Substitutions in a minibinder against glycine cleavage system H protein

The binder covers a patch of strands and a neighboring helix on the glycine cleavage system H protein of a Planctomycetota bacterium, where exposed hydrophobic side chains lie among acidic ones. It is a helical minibinder of 79 residues.

Target sequence: MGRPDGYRYLKTHEWARVEGEFTYIGLSDYAIRHLSDLVFLDLPDVGQDIMQNEPVGEIESVKAVSDLYAPMTGEVVERNDRLIEELETLKKDPWNEGWMLKVRMEKPSEFDNLLDDAAYQRVVDSSE

Starting binder: GMIERAKRFLEEFERRFGEVPEFIRKPVEFLILRARREGMSEEQVRERLRRFLEYIAKHSRSLPEEMVEFLFEWAERLR

In silico complex, binder last:
């Protein structure tokens, strides 16, 4: 079984998980698998504001550099900086240990416009 | 040119510290490959290398202080 319960998604494969007034943000296993060897991850600094659907960072692999988009609007309160030294964590556990940003939500209702697991599965299915 | 300076960074790092950590070596080697394959300008390579070294120096959790200082010194030389 693939994806955890309660996560929601952008069509660009970023996920969000809500925990109290915060959301954690990362990238799905599907996206990571299709990037091949990961080289670098460029994330916003703690204290920066991000807005739903706008680019917030980049992920670089041997194949491409891709923008990362924010699934939720808010302020970055924590960044998973251990990833810069251990990008393989994303391949091993993109859901729990592979979180990228922790964001204090400014607009919690935005979670309702993200894709649930079933809708996201249709995105994955249509990509092939 | 900047491809040679990026190679020299790796050589000097290895000479000074014995090895280059994978999370430093791999991105620099890939930058060199992209620079050749995609025809990156000298300025593009310089700025990308500088920003990468500064980022690692600022945010690494595992590097000893001497390595962090080396990275900052190189980033400064690349300004």

In the starting complex, binder helices 2 and 3 lie over the target's Val39, Phe40 and Val62, with binder Arg34 and Arg48 forming salt bridges to target Glu60. The end of helix 3 and the following loop reach the target's Arg79 and its helix at Asp81, Arg82, Ile84 and Glu85.

All structures and binding effects described here are computed, and only experiments could confirm them. Each candidate adds substitutions to the reference, the best design so far, and is compared with it. The starting binder is the first reference.

1. S60R is disfavored by the calculation. Binder Ser60, in the loop after helix 3, hydrogen bonds to target Glu85. Arginine might seem a good partner for that acid, but the candidate has no reliable predicted pose. A long side chain may not fit so close to the target helix. The reference is unchanged.

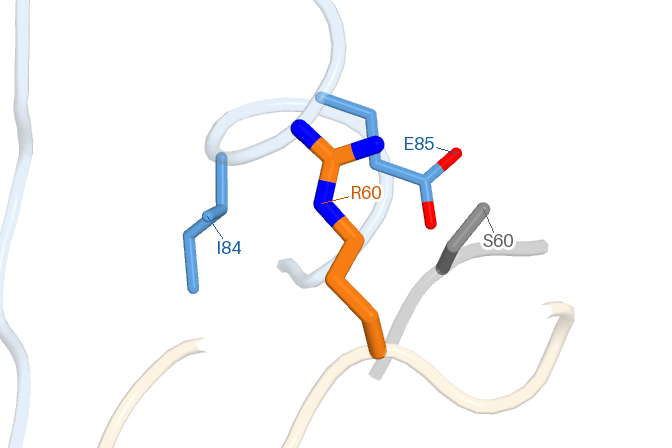
S60R beside target Ile84 and Glu85, with the old side chain in gray, the new one in orange and target residues in blue. The close-ups each come from a single predicted structure, whose polar contacts are dashed; only those that persist from model to model count as bonds in the text.

2. Y55F + H59R also ranks as disfavored and is dropped. In helix 3, Tyr55 rests against the target's Phe40, Asp42 and Ile84, while His59 hydrogen bonds to target Arg79 and lies against Asp81. The candidate cannot be placed on the target with confidence. Losing the tyrosine hydroxyl could be responsible, as could bringing a positive charge up to Arg79.

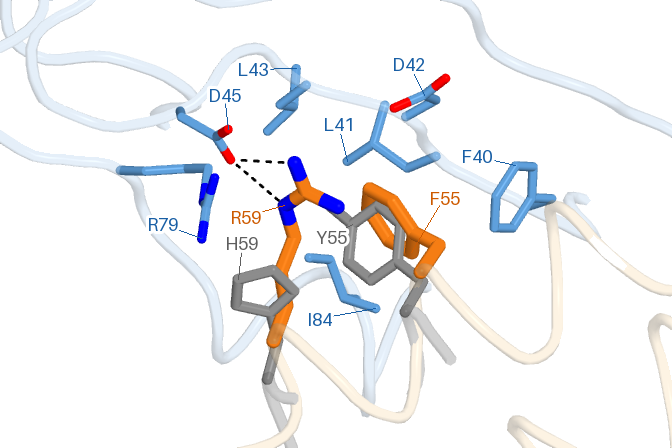
Y55F + H59R among target residues including Phe40, Asp42, Arg79 and Ile84.

3. F23Y is neither favored nor disfavored. Phe23, in helix 2, lies against target Glu85, and tyrosine keeps that contact while adding a hydrogen bond to it. Binder His59 also gains contact with target Ile84. An exposed hydrogen bond may do little more than replace one to water, which would explain the lack of gain. The reference keeps Phe23.

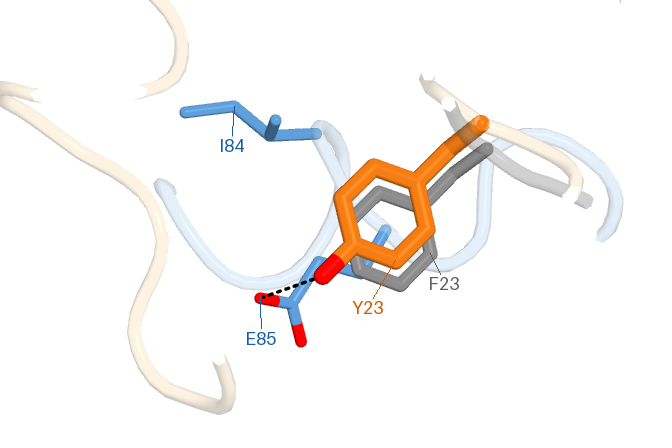
F23Y next to target Ile84 and Glu85.

4. The calculation favors F30A, which becomes the reference. Phe30, in helix 2, spans the target's Val39, Glu60 and Val62, whereas alanine reaches only Val39. Elsewhere, binder Lys26 now meets target Val39, Tyr55 hydrogen bonds to the backbone of target Leu43, and His59 touches target Ile84. The large ring may have been keeping the rest of the binder from settling onto the surface.

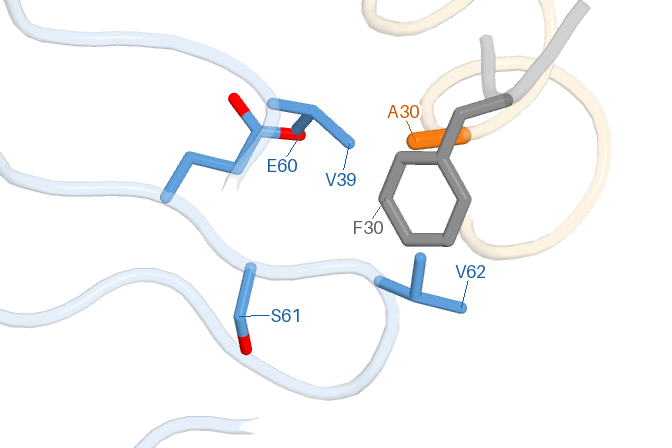
F30A facing target Val39, Glu60, Ser61 and Val62.

5. R37W + S60Y is strongly disfavored and is discarded. Arg37, in helix 2, only grazes the target's Val62 and Lys63, and binder Ser60 supplies its hydrogen bond to target Glu85. With large aromatic rings at both positions, no dependable pose emerges. Crowding at position 60 would agree with the S60R result, although the tryptophan may also contribute.

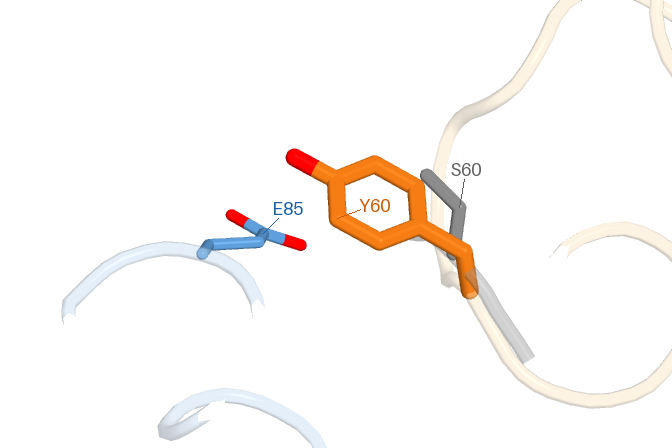
S60Y beside target Glu85.

6. With A30I + R61N, the candidate is disfavored and the reference stands. Isoleucine extends position 30 from target Val39 to Val62, and binder Arg34 gains a hydrogen bond to the Val62 backbone. In the loop, Asn61 keeps the backbone hydrogen bond to target Glu85 but gives up the arginine's contact with target Asp81. Binder His59 also leaves target Ile84. Renewed bulk at 30 and a shorter side chain at 61 are both plausible costs.

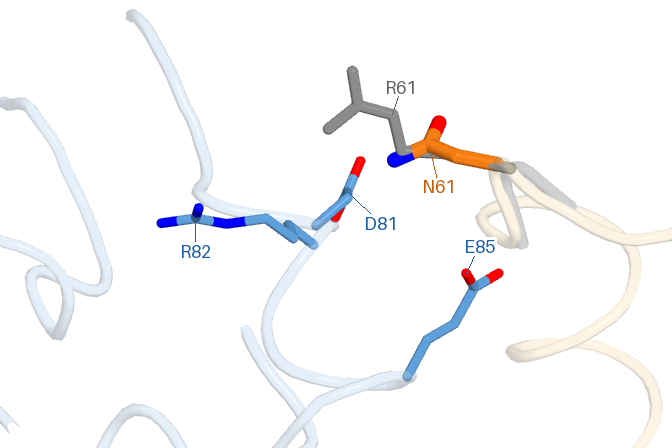
R61N near target Asp81, Arg82 and Glu85.

7. The calculation disfavors R51S + L63F, and neither substitution is kept. Arg51, in helix 3, forms a salt bridge with target Asp42, which serine is too short to reach. Binder Leu63 brushes target Glu85 from the loop, while phenylalanine makes no lasting contact. Ala30 also loses its packing on target Val39. The missing salt bridge is a likely cost, though it is not tested alone.

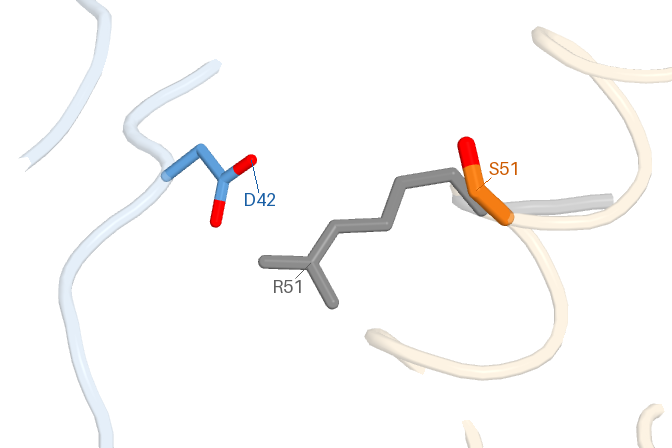
R51S opposite target Asp42.

8. F23Y + I56F is favored and becomes the new reference. Ile56, in helix 3, touches target Phe40, but phenylalanine reaches both Phe40 and Ile84. Tyr23 now lies against target Ile84 as well as Glu85. Binder Tyr55 gains a hydrogen bond to the backbone of target Leu41, while Ser60 loses its bond to Glu85. Since F23Y alone was neutral, the gain probably comes from Phe56 filling hydrophobic space, either by itself or together with Tyr23.

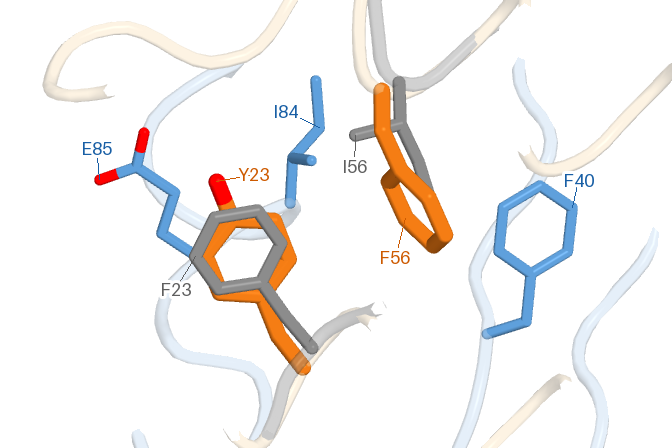
F23Y + I56F against target Phe40, Ile84 and Glu85.

9. A30G + S60Y is disfavored by a wide margin and is set aside. Glycine loses the alanine's contact with target Val39 and may weaken helix 2. Tyr60 presses against the target's Ile84 and Glu85, which serine only skims. Although binder Pro27 gains contact with target Phe40, the binder's Tyr23, Phe56 and His59 all lose Ile84. The new ring appears to displace the side chains already gathered there.

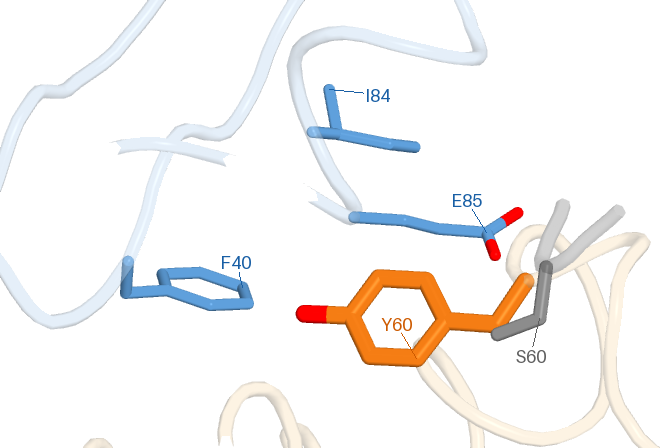
S60Y with target Phe40, Ile84 and Glu85.

10. F52K + R61L is favored by the calculation and takes over as the reference. In helix 3, Lys52 retains the phenylalanine's contact with target Phe40 and adds a salt bridge to target Glu60. In the loop, Leu61 still lies against the target's Asp81 and Arg82 and keeps the backbone hydrogen bond to Glu85, but no longer puts a positive charge beside Arg82. Binder Pro27 gains contact with Phe40, and Tyr55 loses its bond to target Leu41. Both substitutions plausibly improve the charge match, and their shares cannot be separated.

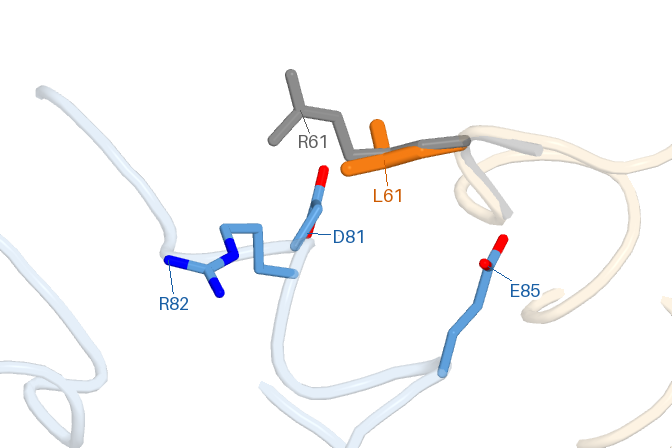
R61L beside target Asp81, Arg82 and Glu85.

11. The calculation strongly disfavors K52R, so Lys52 stays. Like lysine, arginine lies against target Phe40 and forms a salt bridge with target Glu60. However, binder Arg48 loses its own salt bridge to Glu60. The broader guanidinium group may crowd its neighbor away from the shared acid, which suggests that shape matters here as well as charge.

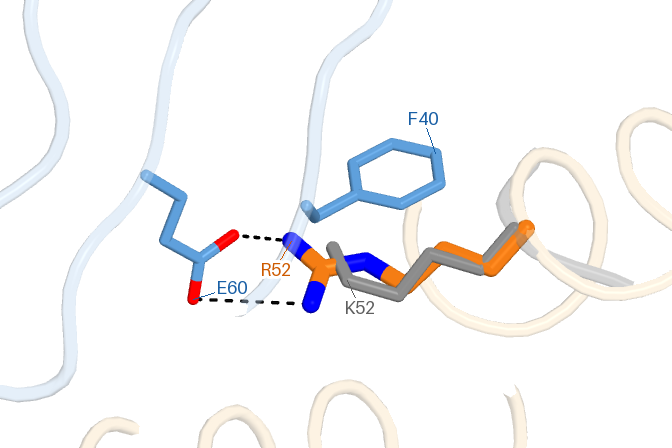
K52R with target Phe40 and Glu60.

12. P27F + Y55L is heavily disfavored and goes no further. Replacing the helix 2 proline with phenylalanine trades contact with target Val39 for Glu60, while keeping Phe40. Leu55 retains only Phe40, losing the target's Asp42 and Ile84 and the hydrogen bond to the Leu43 backbone. Also lost are the contact of binder Tyr23 with Ile84, the Lys52 salt bridge and the Ser62 backbone bond to Glu85. New contacts from binder Ala30 to both target valines, and a salt bridge from binder Lys58 to target Asp45, evidently do not compensate.

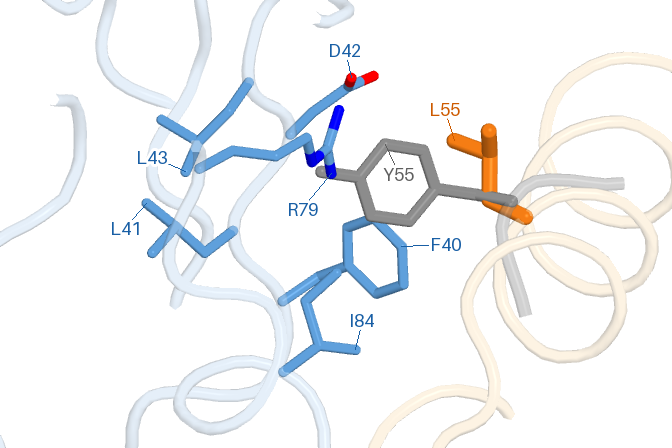
Y55L among target residues including Phe40, Asp42, Leu43 and Ile84.

13. For P27S + K52L, the result is again strongly disfavored, leaving the reference as it is. Serine makes only glancing contact with the target's Val39 and Phe40, where the proline ring sits snugly. Leu52 still meets Phe40 but cannot form the salt bridge to target Glu60. Binder Ala30 gains packing on Val39, and Tyr55 bonds to the backbone of target Leu41. These gains seem too small to offset the lost packing and charge pairing.

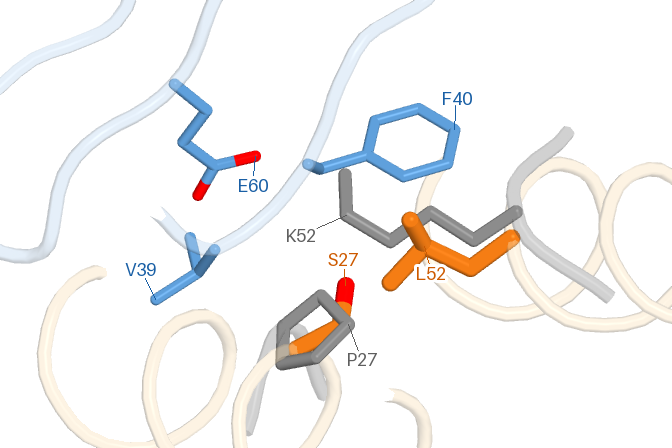
P27S + K52L facing target Val39, Phe40 and Glu60.

14. A30R + F56W is strongly disfavored by the calculation and is not kept. Where alanine barely reaches the target's Val39 and Val62, Arg30 forms a salt bridge with target Glu60, hydrogen bonds to the backbone of target Ser61 and Val62, and lies against Ala64 and Val65. Trp56 hydrogen bonds to the Val39 backbone but gives up the packing on Phe40 and Ile84, and binder Lys26 leaves Val39. The new polar contacts apparently cannot replace the hydrophobic fit, though either substitution could be disturbing it.

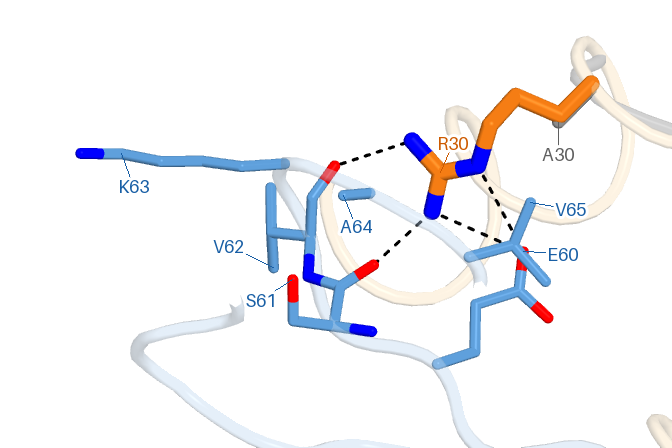
A30R near target Glu60, Ser61, Val62, Ala64 and Val65, with the old binder laid onto the new pose.

15. E38Y + Y55F proves strongly disfavored, and the reference holds. Glu38, in helix 2, has no persistent contact with the target, whereas Tyr55 combines broad packing with a hydrogen bond to the backbone of target Leu43. The candidate yields no trustworthy pose. Both candidates containing Y55F behave this way, which points to the hydroxyl, although each carries another substitution.

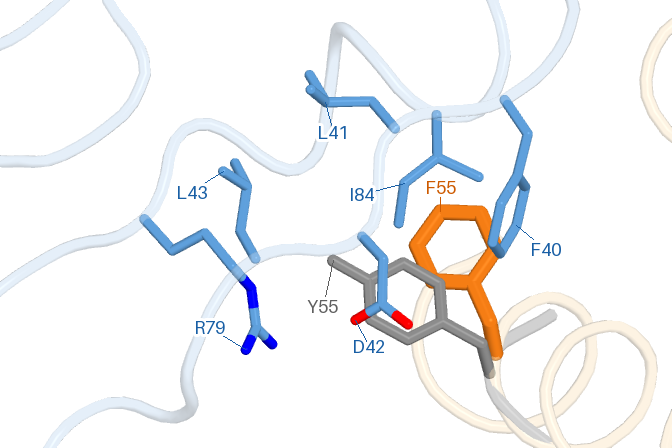
Y55F near target Phe40, Asp42, Leu43 and Ile84, with the candidate laid onto the earlier design's pose.

16. The calculation disfavors Y23H + S62H, so it is not carried forward. His23 meets the target's Ile84 and Glu85 as tyrosine does, and in the loop His62 preserves serine's backbone and side-chain hydrogen bonds to Glu85. Binder Tyr55 gains a bond to the backbone of target Leu41, but Phe56 loses target Ile84. That loss may matter, though such similar contacts do not fully explain the outcome.

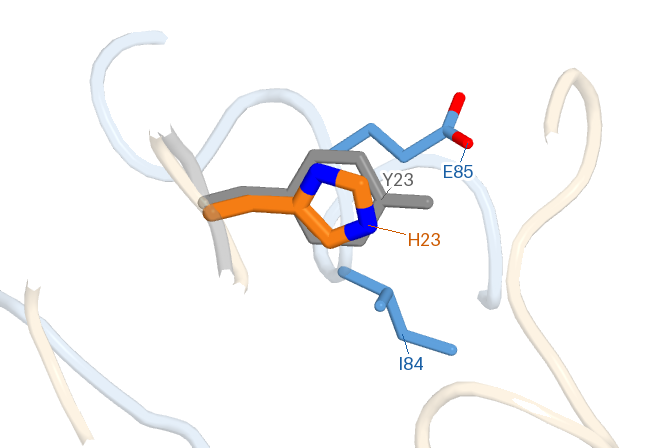
Y23H beside target Ile84 and Glu85.

17. P27Y is disfavored by a large margin, and proline remains. Tyrosine keeps contact with target Phe40 but loses Val39. Binder Ala30 gains packing on Val39, while Lys26 loses it and Tyr55 comes away from target Asp42. Taken with the phenylalanine and serine candidates, this suggests that the site suits proline's compact, nonpolar ring, and perhaps the backbone shape it imposes.

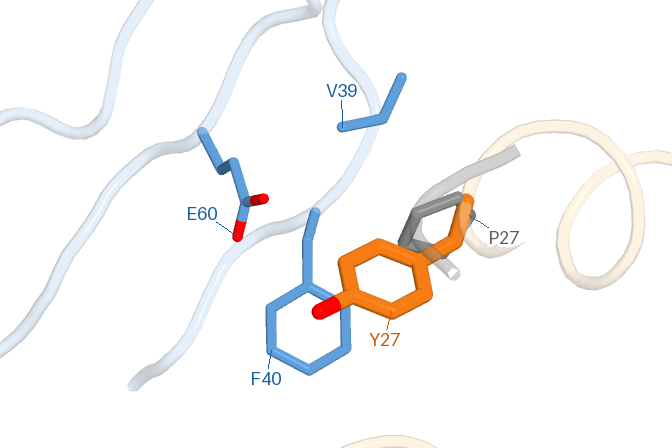
P27Y facing target Val39, Phe40 and Glu60.

18. S60A is effectively neutral in the calculation, and the reference retains serine. Both side chains only skim the target's Ile84 and Glu85. Binder Arg37 gains a hydrogen bond to the backbone of target Lys63, while Tyr23 loses contact with Ile84. Serine's earlier bond to Glu85 is already absent from the reference, so small size seems to matter more here than the hydroxyl.

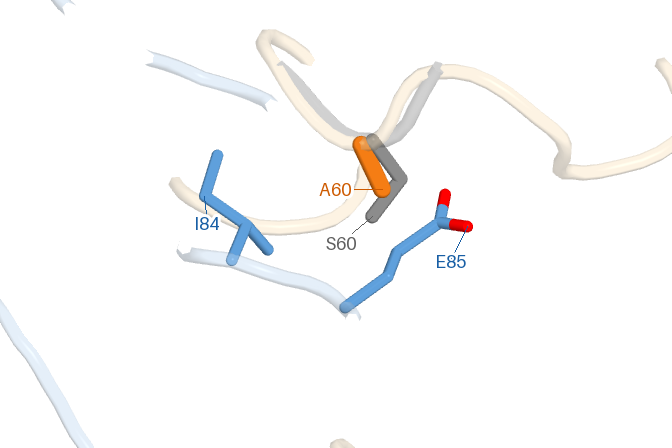
S60A next to target Ile84 and Glu85.

The best design overall is candidate 10, which carries F23Y + F30A + F52K + I56F + R61L. It is strongly favored over the starting binder, and its interface is predicted with confidence.

Final binder: GMIERAKRFLEEFERRFGEVPEYIRKPVEALILRARREGMSEEQVRERLRRKLEYFAKHSLSLPEEMVEFLFEWAERLR

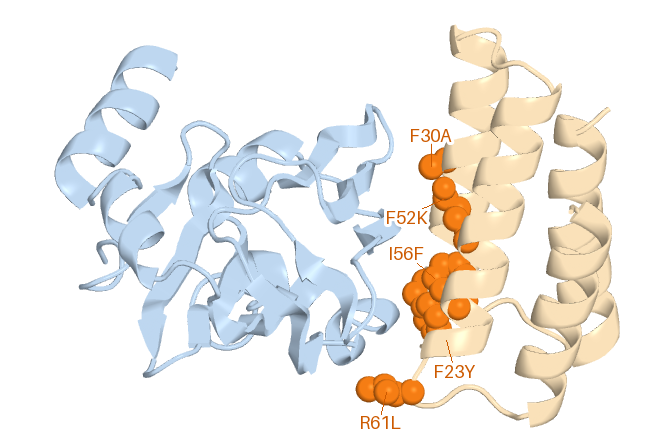
The whole final complex, with the target in pale blue, the binder in pale orange and side chains that differ from the start as orange spheres.

The predictions favor a binder that closely covers the target's Val39, Phe40 and Ile84. Binder Lys26 and the compact Pro27 cover Val39, while Pro27, Lys52, Tyr55 and Phe56 surround Phe40. Tyr23, Tyr55, Phe56 and His59 gather around Ile84. Tyrosine is the preferred residue at 55, probably because it both packs and hydrogen bonds to the target's Leu43 backbone, and phenylalanine appears to be the right size at 56.

Around this core, the predictions favor positive side chains facing the target's acids: Arg48 at Glu58 and Glu60, Arg51 at Asp42, and lysine rather than arginine at 52, sharing Glu60. Near the target's arginines, uncharged residues feature in the best design, with His59 bonded to Arg79 and Leu61 against Arg82. The backbone of binder Leu61 and Ser62, together with the serine hydroxyl, holds target Glu85.

Binder positions 30 and 60 are predicted to do best when small, with alanine at 30 and serine or alanine at 60. The calculation argues against bulk at 27, 30 or 60 and, on evidence from paired substitutions only, against glycine at 30, tryptophan at 56, and removing Arg51 or Tyr55. New contacts are unlikely to improve predicted binding if they pull the binder away from Val39, Phe40 or Ile84.